The binder covered a mixed surface on general transcription factor IIH subunit 1, made up of a short helix, the face of a β-sheet and the loops around them. Structures and outcomes alike were computed, with each verdict on binding drawn from a modelled interface and none from measurement.

Target sequence: GISPLPVSAMASLSEEVLLVVKKVRQKKQDGTLYLMAERIAWGPEGKDRFTVSHLYADIRCQKISPDGKSKIQLQLVLHTGESTTFHFSNESTALKDREAAKELLQQLLPKFKKKANKELEEKNRYDCWLS

Starting minibinder sequence: NDLPEKVIIAFAAAREYGVDAMEEARRRVLREASPEERRYINAFFDRNIRNYKRLKRRQEAQQ

The two are predicted to dock like this:
């Protein structure tokens, strides 16, 4: 719909910041991942801007990289079919960081999708990384 | 710059360094804020600093 820019912009300041993860790459660019009460966002290092922002309600599922892969990754798959992949690149904490984000998303995604897209979510969950 | 994103990012960058840093971040973003914007920024920092303090107390009590 029409963007309620003044109201929507200020409404995001009513939101709680739940998790901040530094050293997360997106499209080979270093940045920071933010999990907030209703959305997940990412911004490049050195900029005061999110270049990725998705409401949890818009996310169909998440996927994590298989064990044994050199990169520790988490992918968001949107209901549109689009996807975004984050590479956790902190050498000392990458696994812990990805697990923290994954666990929080596991709690948050179902809470926001159950009213609108429950049947579609259940079907599409079958397509997430089973292996 | 989009003001809400700048505020959130400033808070998040300070969060790791504690409440004094979060209060400094508040002062910085308020410096150029309109009176209407100040109300929203202060509410954001009050809420998120309060929640941070509650989390820290819970973590310390569970040690």
């Amino acid at each position: 719909g029409i963007s309620p820019l003044p109201v929507s912009a200020m409404a995001s300041l009513s939101e709680e910041v739940l998790l901040v993860v530094k050293k997360v790459r997106q499209k080979k660019q270093d940045g920071t991942l933010y999990l907030m009460a209703e959305r997940i966002a990412w911004g490049p290092e050195g900029k005061d801007r999110f270049t990725v922002s998705h409401l949890y309600a818009d996310i169909r599922c998440q996927k994590i990289s298989p064990d044994g892969k050199s990169k520790i990754q988490l992918q968001l798959v949107l209901h549109t079919g689009e996807s975004t992949t984050f590479h956790f690149s902190n050498e000392s904490t990458a696994l812990k960081d990805r697990e923290a984000a994954k666990e929080l998303l596991q709690q948050l995604l179902p809470k926001f999708k159950k009213k609108a897209n429950k049947e579609l979510e259940e079907k599409n969950r079958y397509d997430c990384w089973l292996s | 710059n989009d003001l809400p994103e700048k505020v959130i990012i400033a808070f998040a960058a300070a969060r790791e360094y504690g409440v004094d840093a979060m209060e400094e971040a508040r002062r910085r973003v308020l410096r150029e804020a309109s009176p209407e914007e100040r109300r929203y920024i202060n509410a954001f920092f009050d809420r998120n600093i309060r929640n941070y303090k509650r989390l820290k107390r819970r973590q310390e009590a569970q040690q």

The 63-residue binder faced the target with helices 1 and 3, and served as the current lead until a mutant outperformed it.

The first mutant combined p.Ile8Asn, p.Ala13Leu and p.Phe44Lys, and predicted binding was far weaker. Binder Ile8 in helix 1 had rested on target Met36 and Phe50, and Phe44 in helix 3 on target Leu13 and Val17, while binder Ala13 only grazed target Lys22. No reliable pose emerged, plausibly because polar side chains had replaced two hydrophobic anchors.

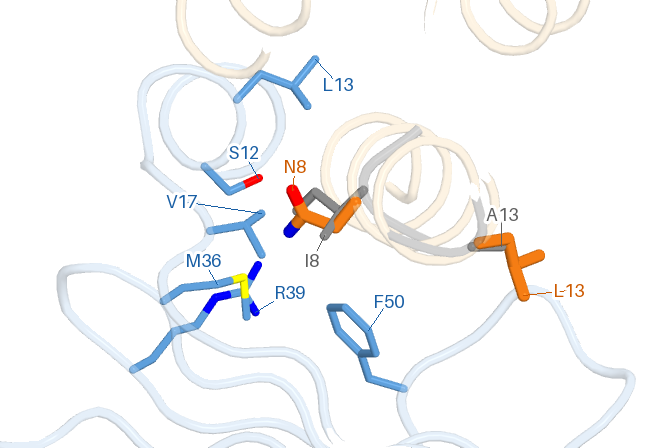
Mutations p.Ile8Asn and p.Ala13Leu, laid onto the earlier pose near target Leu13, Met36 and Phe50, with old side chains gray, new ones orange and target residues blue. These views use one predicted model apiece and draw its polar contacts as dashes; the description keeps to bonds found in a majority of the models.

With p.Glu5Lys, p.Ala12Ser and p.Arg47Ser, predicted affinity decreased sharply. Binder Glu5 had hydrogen-bonded to the backbone of target Phe50, Arg47 to that of target Leu13 and Ser14, and Ala12 had sat against target Val20 and Tyr34. The mutant could not be placed with confidence; charge reversal, shortened reach and a hydroxyl on a nonpolar patch were all possible causes.

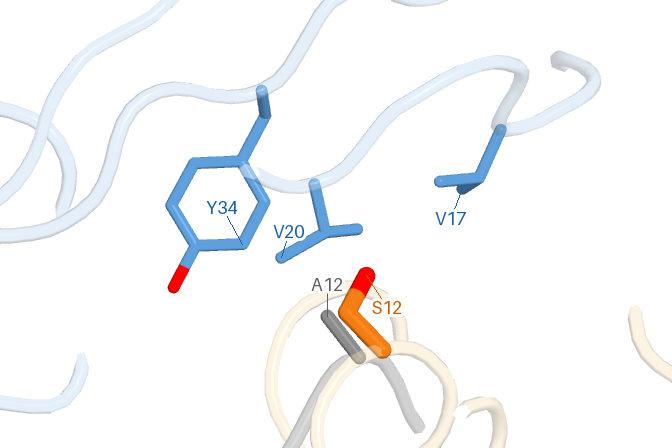
Mutation p.Ala12Ser beside target Val17, Val20 and Tyr34.

Together, p.Ile8Val, p.Ile9Phe and p.Ala12Gln were predicted to destabilize the complex severely. Binder Ile9 had lain along the target loop of Asp48, Arg49 and Phe50. Its enlargement, or resizing of the packed residues at binder positions 8 and 12, may have spoiled the fit of helix 1, which found no dependable position.

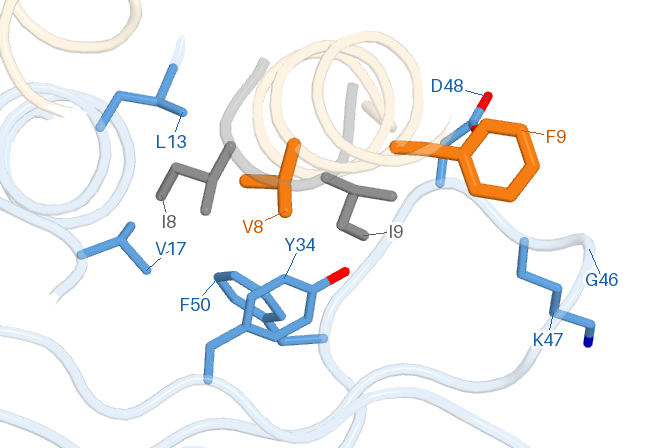
Mutations p.Ile9Phe and p.Ile8Val near target Tyr34, Asp48 and Phe50.

A mutant carrying p.Asn1His, p.Ile9Phe and p.Phe44Leu underperformed badly in silico. Its pose was uncertain. Binder Asn1 had made no stable contact, so suspicion fell on the bulkier ring against the target loop and the smaller side chain over target Leu13 and Val17.

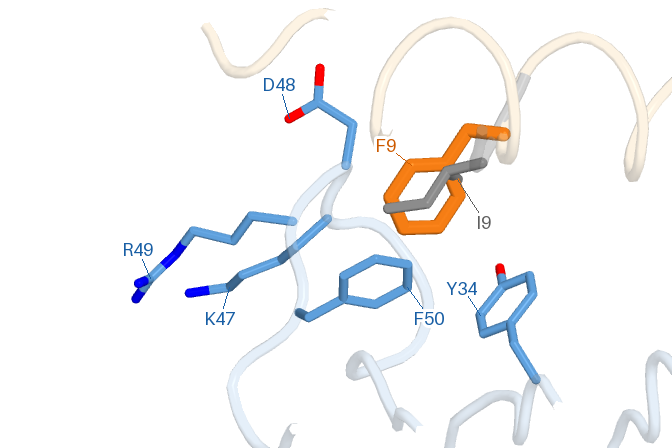
Mutation p.Ile9Phe beside target Asp48, Arg49 and Phe50.

Introducing p.Ile8Val, p.Ala13Leu and p.Tyr40Trp was predicted to weaken binding greatly. Binder Val8 kept target Phe50 but no longer reached Met36, and binder Leu13 still only skimmed target Lys22. In helix 3, Trp40 retained the tyrosine's contact with target Met10 and added Leu13, which binder Val7 lost. The new ring apparently did not compensate for thinner packing by helix 1.

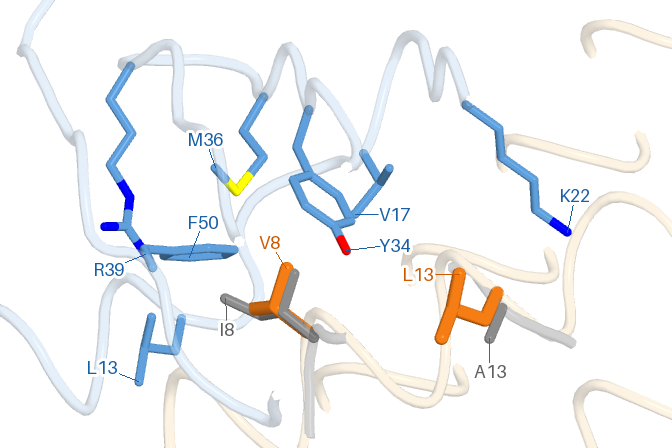
Mutations p.Ile8Val and p.Ala13Leu with target Lys22, Met36 and Phe50.

Predicted affinity decreased steeply with p.Ala12Pro and p.Phe44Tyr. No credible arrangement was obtained. Proline could have distorted helix 1 where it met target Val20 and Tyr34, while tyrosine brought a hydroxyl toward nonpolar target Leu13 and Val17.

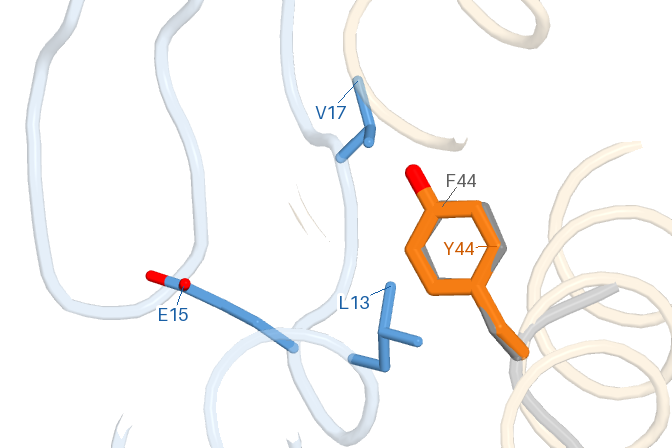
Mutation p.Phe44Tyr, laid onto the earlier pose near target Leu13, Glu15 and Val17.

For p.Pro4Ala, p.Ile8Lys and p.Tyr40Glu, predicted binding was much weaker. Binder Pro4 had touched target Ala9 and Leu13, and Tyr40 had touched target Met10. The pose became unreliable, perhaps because lysine placed a charge where isoleucine had met target Met36 and Phe50.

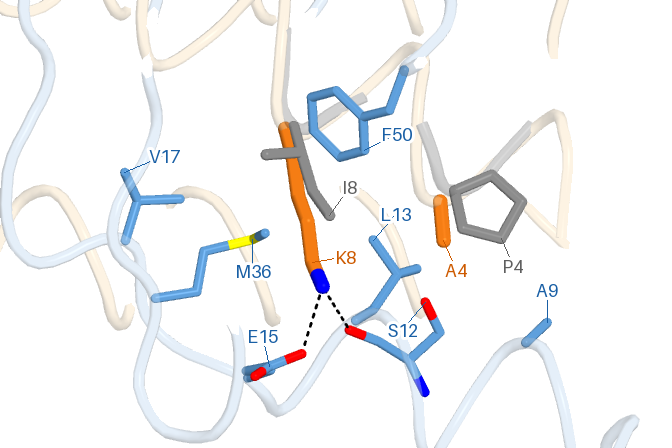
Mutations p.Ile8Lys and p.Pro4Ala near target Ala9, Leu13, Met36 and Phe50.

The combination of p.Pro4Ala, p.Tyr40Glu and p.Ala43Gly was predicted to strengthen binding, and became the current lead. Binder Ala4 settled against target Ser12 and Leu13. Glu40 gave up target Met10 and merely brushed Leu13, position 43 remained without steady contact, and binder Arg47 lost its bond to target Ser14. These contacts did not explain the gain, but the two mutations shared with the preceding mutant pointed to Lys8 as its likely liability.

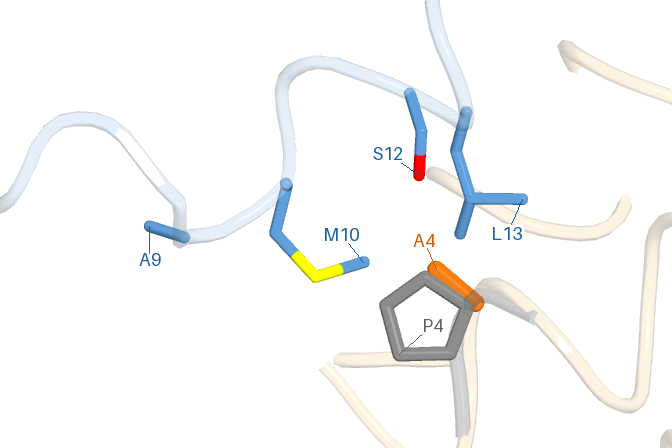
Mutation p.Pro4Ala with target Ala9, Met10, Ser12 and Leu13.

On this background, p.Ala12Val, p.Arg47Gln and p.Asn48Phe were predicted to destabilize the complex greatly. Binder Arg47 and Asn48 had hydrogen-bonded to the backbone of target Leu13 and Val17, respectively, and the mutant had no well-defined pose. Glutamine has less reach, phenylalanine lacks a polar group, and valine may have crowded target Val20 and Tyr34.

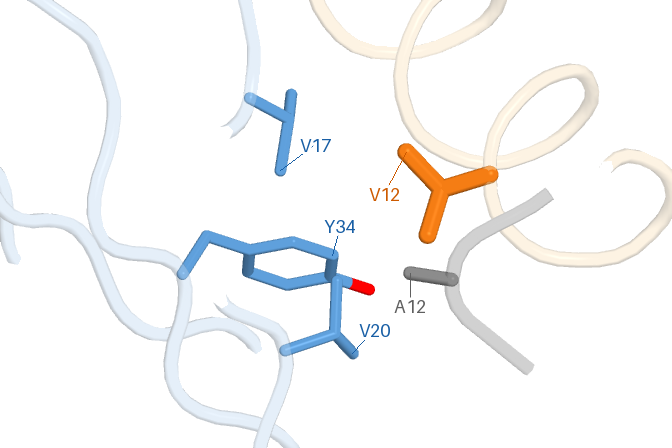
Mutation p.Ala12Val beside target Val17, Val20 and Tyr34.

Changing helix 3 through p.Phe44Val, p.Arg47Tyr and p.Asn51Arg gave far weaker predicted binding. Binder Asn51 had hydrogen-bonded to target Glu16. Although arginine might have paired with that acid, no trustworthy complex was modelled, possibly because the mutant also surrendered the ring over target Leu13 and Val17 and the original backbone-binding arginine.

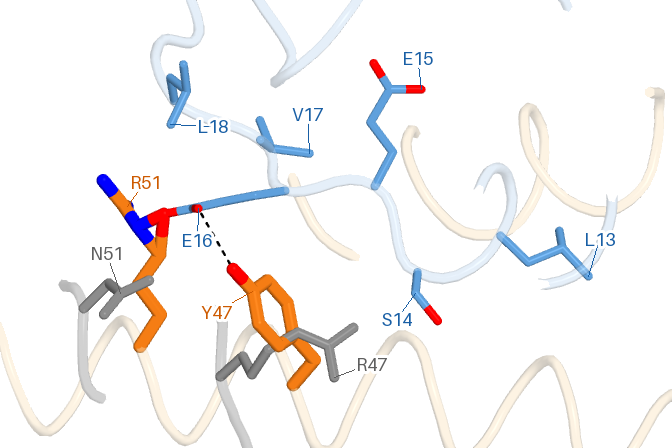
Mutations p.Asn51Arg and p.Arg47Tyr near target Leu13, Ser14 and Glu16.

The set p.Glu5Asp, p.Ile9Arg and p.Glu16Met underperformed by a wide margin in silico. Its placement was unresolved. Binder Glu5 and Ile9 had both lain against target Arg49 and Phe50, so Arg9 risked repulsion from Arg49, while methionine could not maintain the salt bridge from binder Glu16 to target Lys22.

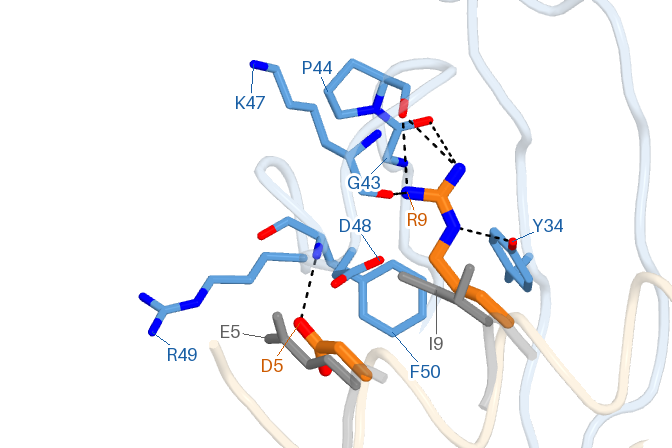
Mutations p.Ile9Arg and p.Glu5Asp near target Asp48, Arg49 and Phe50.

Predicted affinity increased with p.Glu5Asp and p.Arg15Met, which were carried forward. Binder Asp5 preserved the glutamate's packing and its bond to the target Phe50 backbone, making it an unlikely cause of the previous loss. In helix 1, Met15 lightly touched target Val17 and Val20, where arginine had grazed Leu18 and Val20. Binder Leu3 gained target Met10, and Asn48 bonded to the target Glu15 backbone. Methionine may have suited the nonpolar strand better, though neither mutation was tested alone.

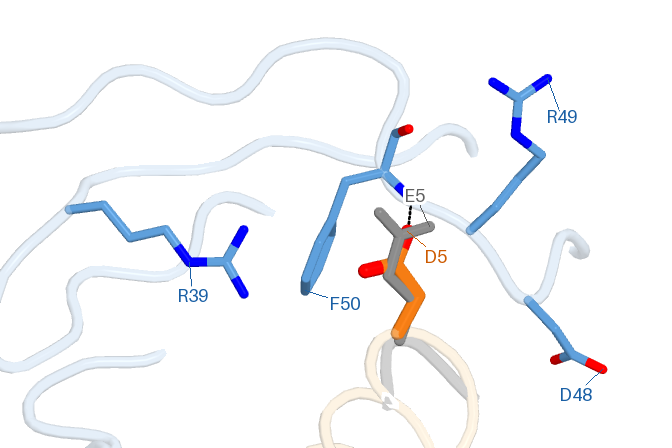
Mutation p.Glu5Asp with target Arg39, Asp48, Arg49 and Phe50.

Next, p.Ala4Ser, p.Val7Leu and p.Arg47Tyr were predicted to weaken binding. Binder Ser4 traded packing on target Leu13 for a hydrogen bond to Glu15, and Leu7 lost the valine's contact with Leu13. Tyr47 lay against target Ser12, Leu13 and Glu16, bonding to Glu16 instead of the Leu13 backbone. Binder Asp5 gained a salt bridge to target Arg39 but released the Phe50 backbone. The new polar contacts seemingly did not repay those lost.

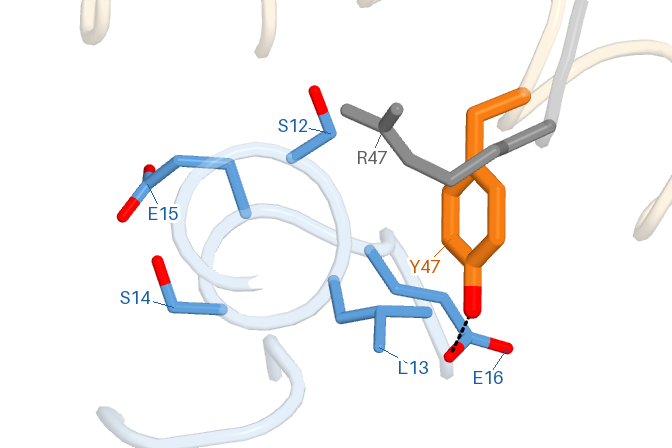
Mutation p.Arg47Tyr with target Ser12, Leu13, Ser14 and Glu16.

The mutant with p.Val7Ala, p.Leu55Lys and p.Gln59Arg outperformed the current lead in silico and replaced it. Binder Leu55 in helix 3 had lacked a steady partner, whereas Lys55 formed a salt bridge with target Glu16 and a hydrogen bond to the Leu18 backbone. Binder Ala7 retained only marginal contact with target Leu13, and position 59 remained uninvolved. Binder Asn1 and Ile8 picked up target Ala9 and Ser12, and Glu37 replaced Leu3 on target Met10. The lysine was the likeliest contributor, although its effect was not isolated.

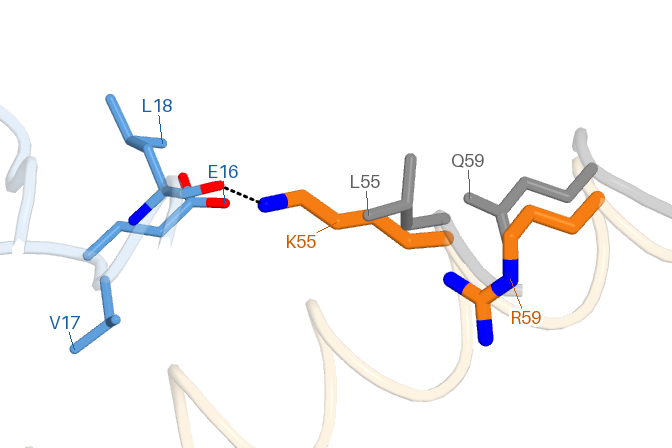
Mutations p.Leu55Lys and p.Gln59Arg near target Glu16, Val17 and Leu18.

Adding p.Glu16Val, p.Glu37Leu and p.Phe44Tyr made predicted binding much weaker. Binder Val16 forfeited the salt bridge to target Lys22, and Leu37 left target Met10, scarcely reaching Ala9. Tyr44 kept target Leu13 but lost Val17, as did binder Phe11 and the backbone bond from Asn48. Both charge pairing and the hold on Val17 appeared to suffer.

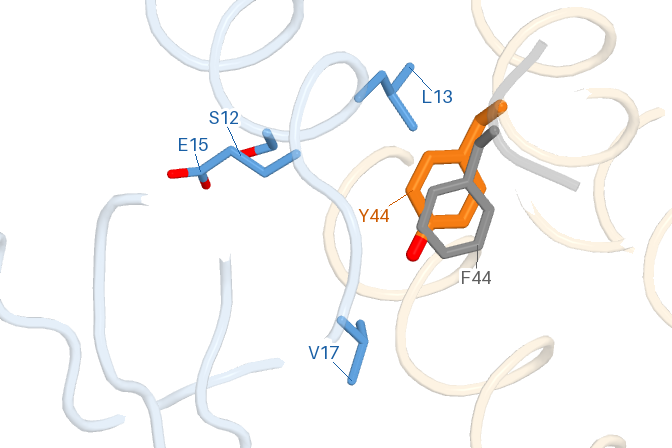
Mutation p.Phe44Tyr with target Ser12, Leu13, Glu15 and Val17.

The pair p.Phe44Ile and p.Asn48Tyr was predicted to destabilize the complex substantially. Binder Ile44 held neither target Leu13 nor Val17. Tyr48 lay across target Glu15, Glu16 and Val17, bonding to the backbone of Glu15 in place of Val17. The binder shifted, and Asn1, Ala4 and Asp5 lost contacts, suggesting that changes in helix 3 could also unseat helix 1.

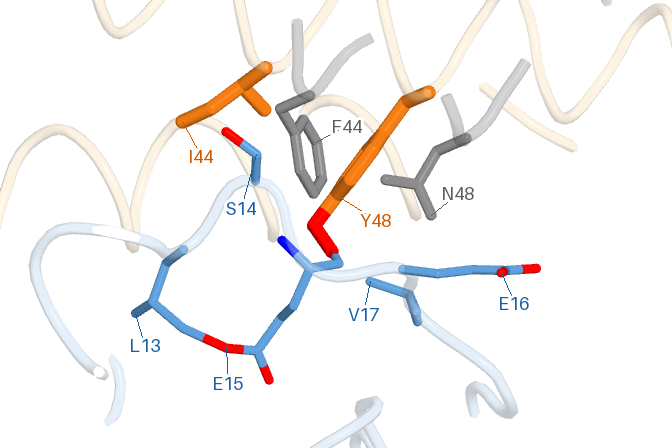
Mutations p.Asn48Tyr and p.Phe44Ile near target Leu13, Glu15, Glu16 and Val17.

The best design overall carried p.Pro4Ala, p.Glu5Asp, p.Val7Ala, p.Arg15Met, p.Tyr40Glu, p.Ala43Gly, p.Leu55Lys and p.Gln59Arg. Its interface was modelled with confidence, and its predicted binding was far stronger than that of the starting design.

Final sequence: NDLADKAIIAFAAAMEYGVDAMEEARRRVLREASPEERREINGFFDRNIRNYKRKKRRREAQQ

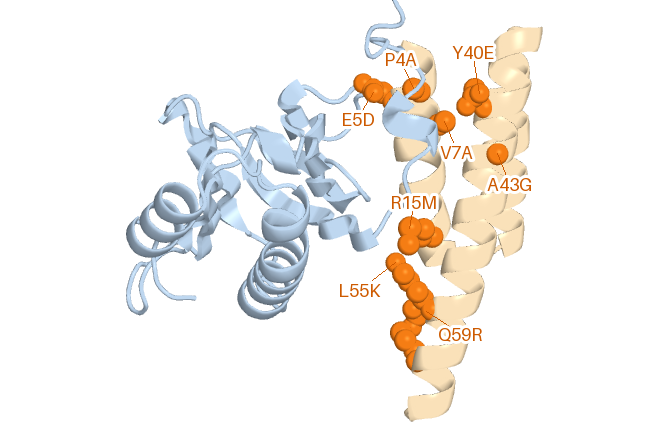
The final complex, with the target pale blue, the binder pale orange and side chains that differ from the start as orange spheres.

Because mutations came in groups, the preferences at individual positions remained inferences. The predictions favored a hydrophobic core on the binder: Ile8 against target Leu13, Met36 and Phe50, Ile9 along the Asp48–Phe50 loop, a small Ala12 against Val20 and Tyr34, and Phe44 over Leu13 and Val17, with Phe11 also covering Val17. Around it, they favored acidic binder residues at position 5, by the target Phe50 backbone, and position 16, opposite target Lys22. In helix 3 they favored Arg47 and Asn48 for bonds to the target backbone, with Asn51 and Lys55 facing target Glu16. They argued against charge or polarity in the core, resizing its side chains even conservatively, and trading backbone hydrogen bonds for aromatic bulk.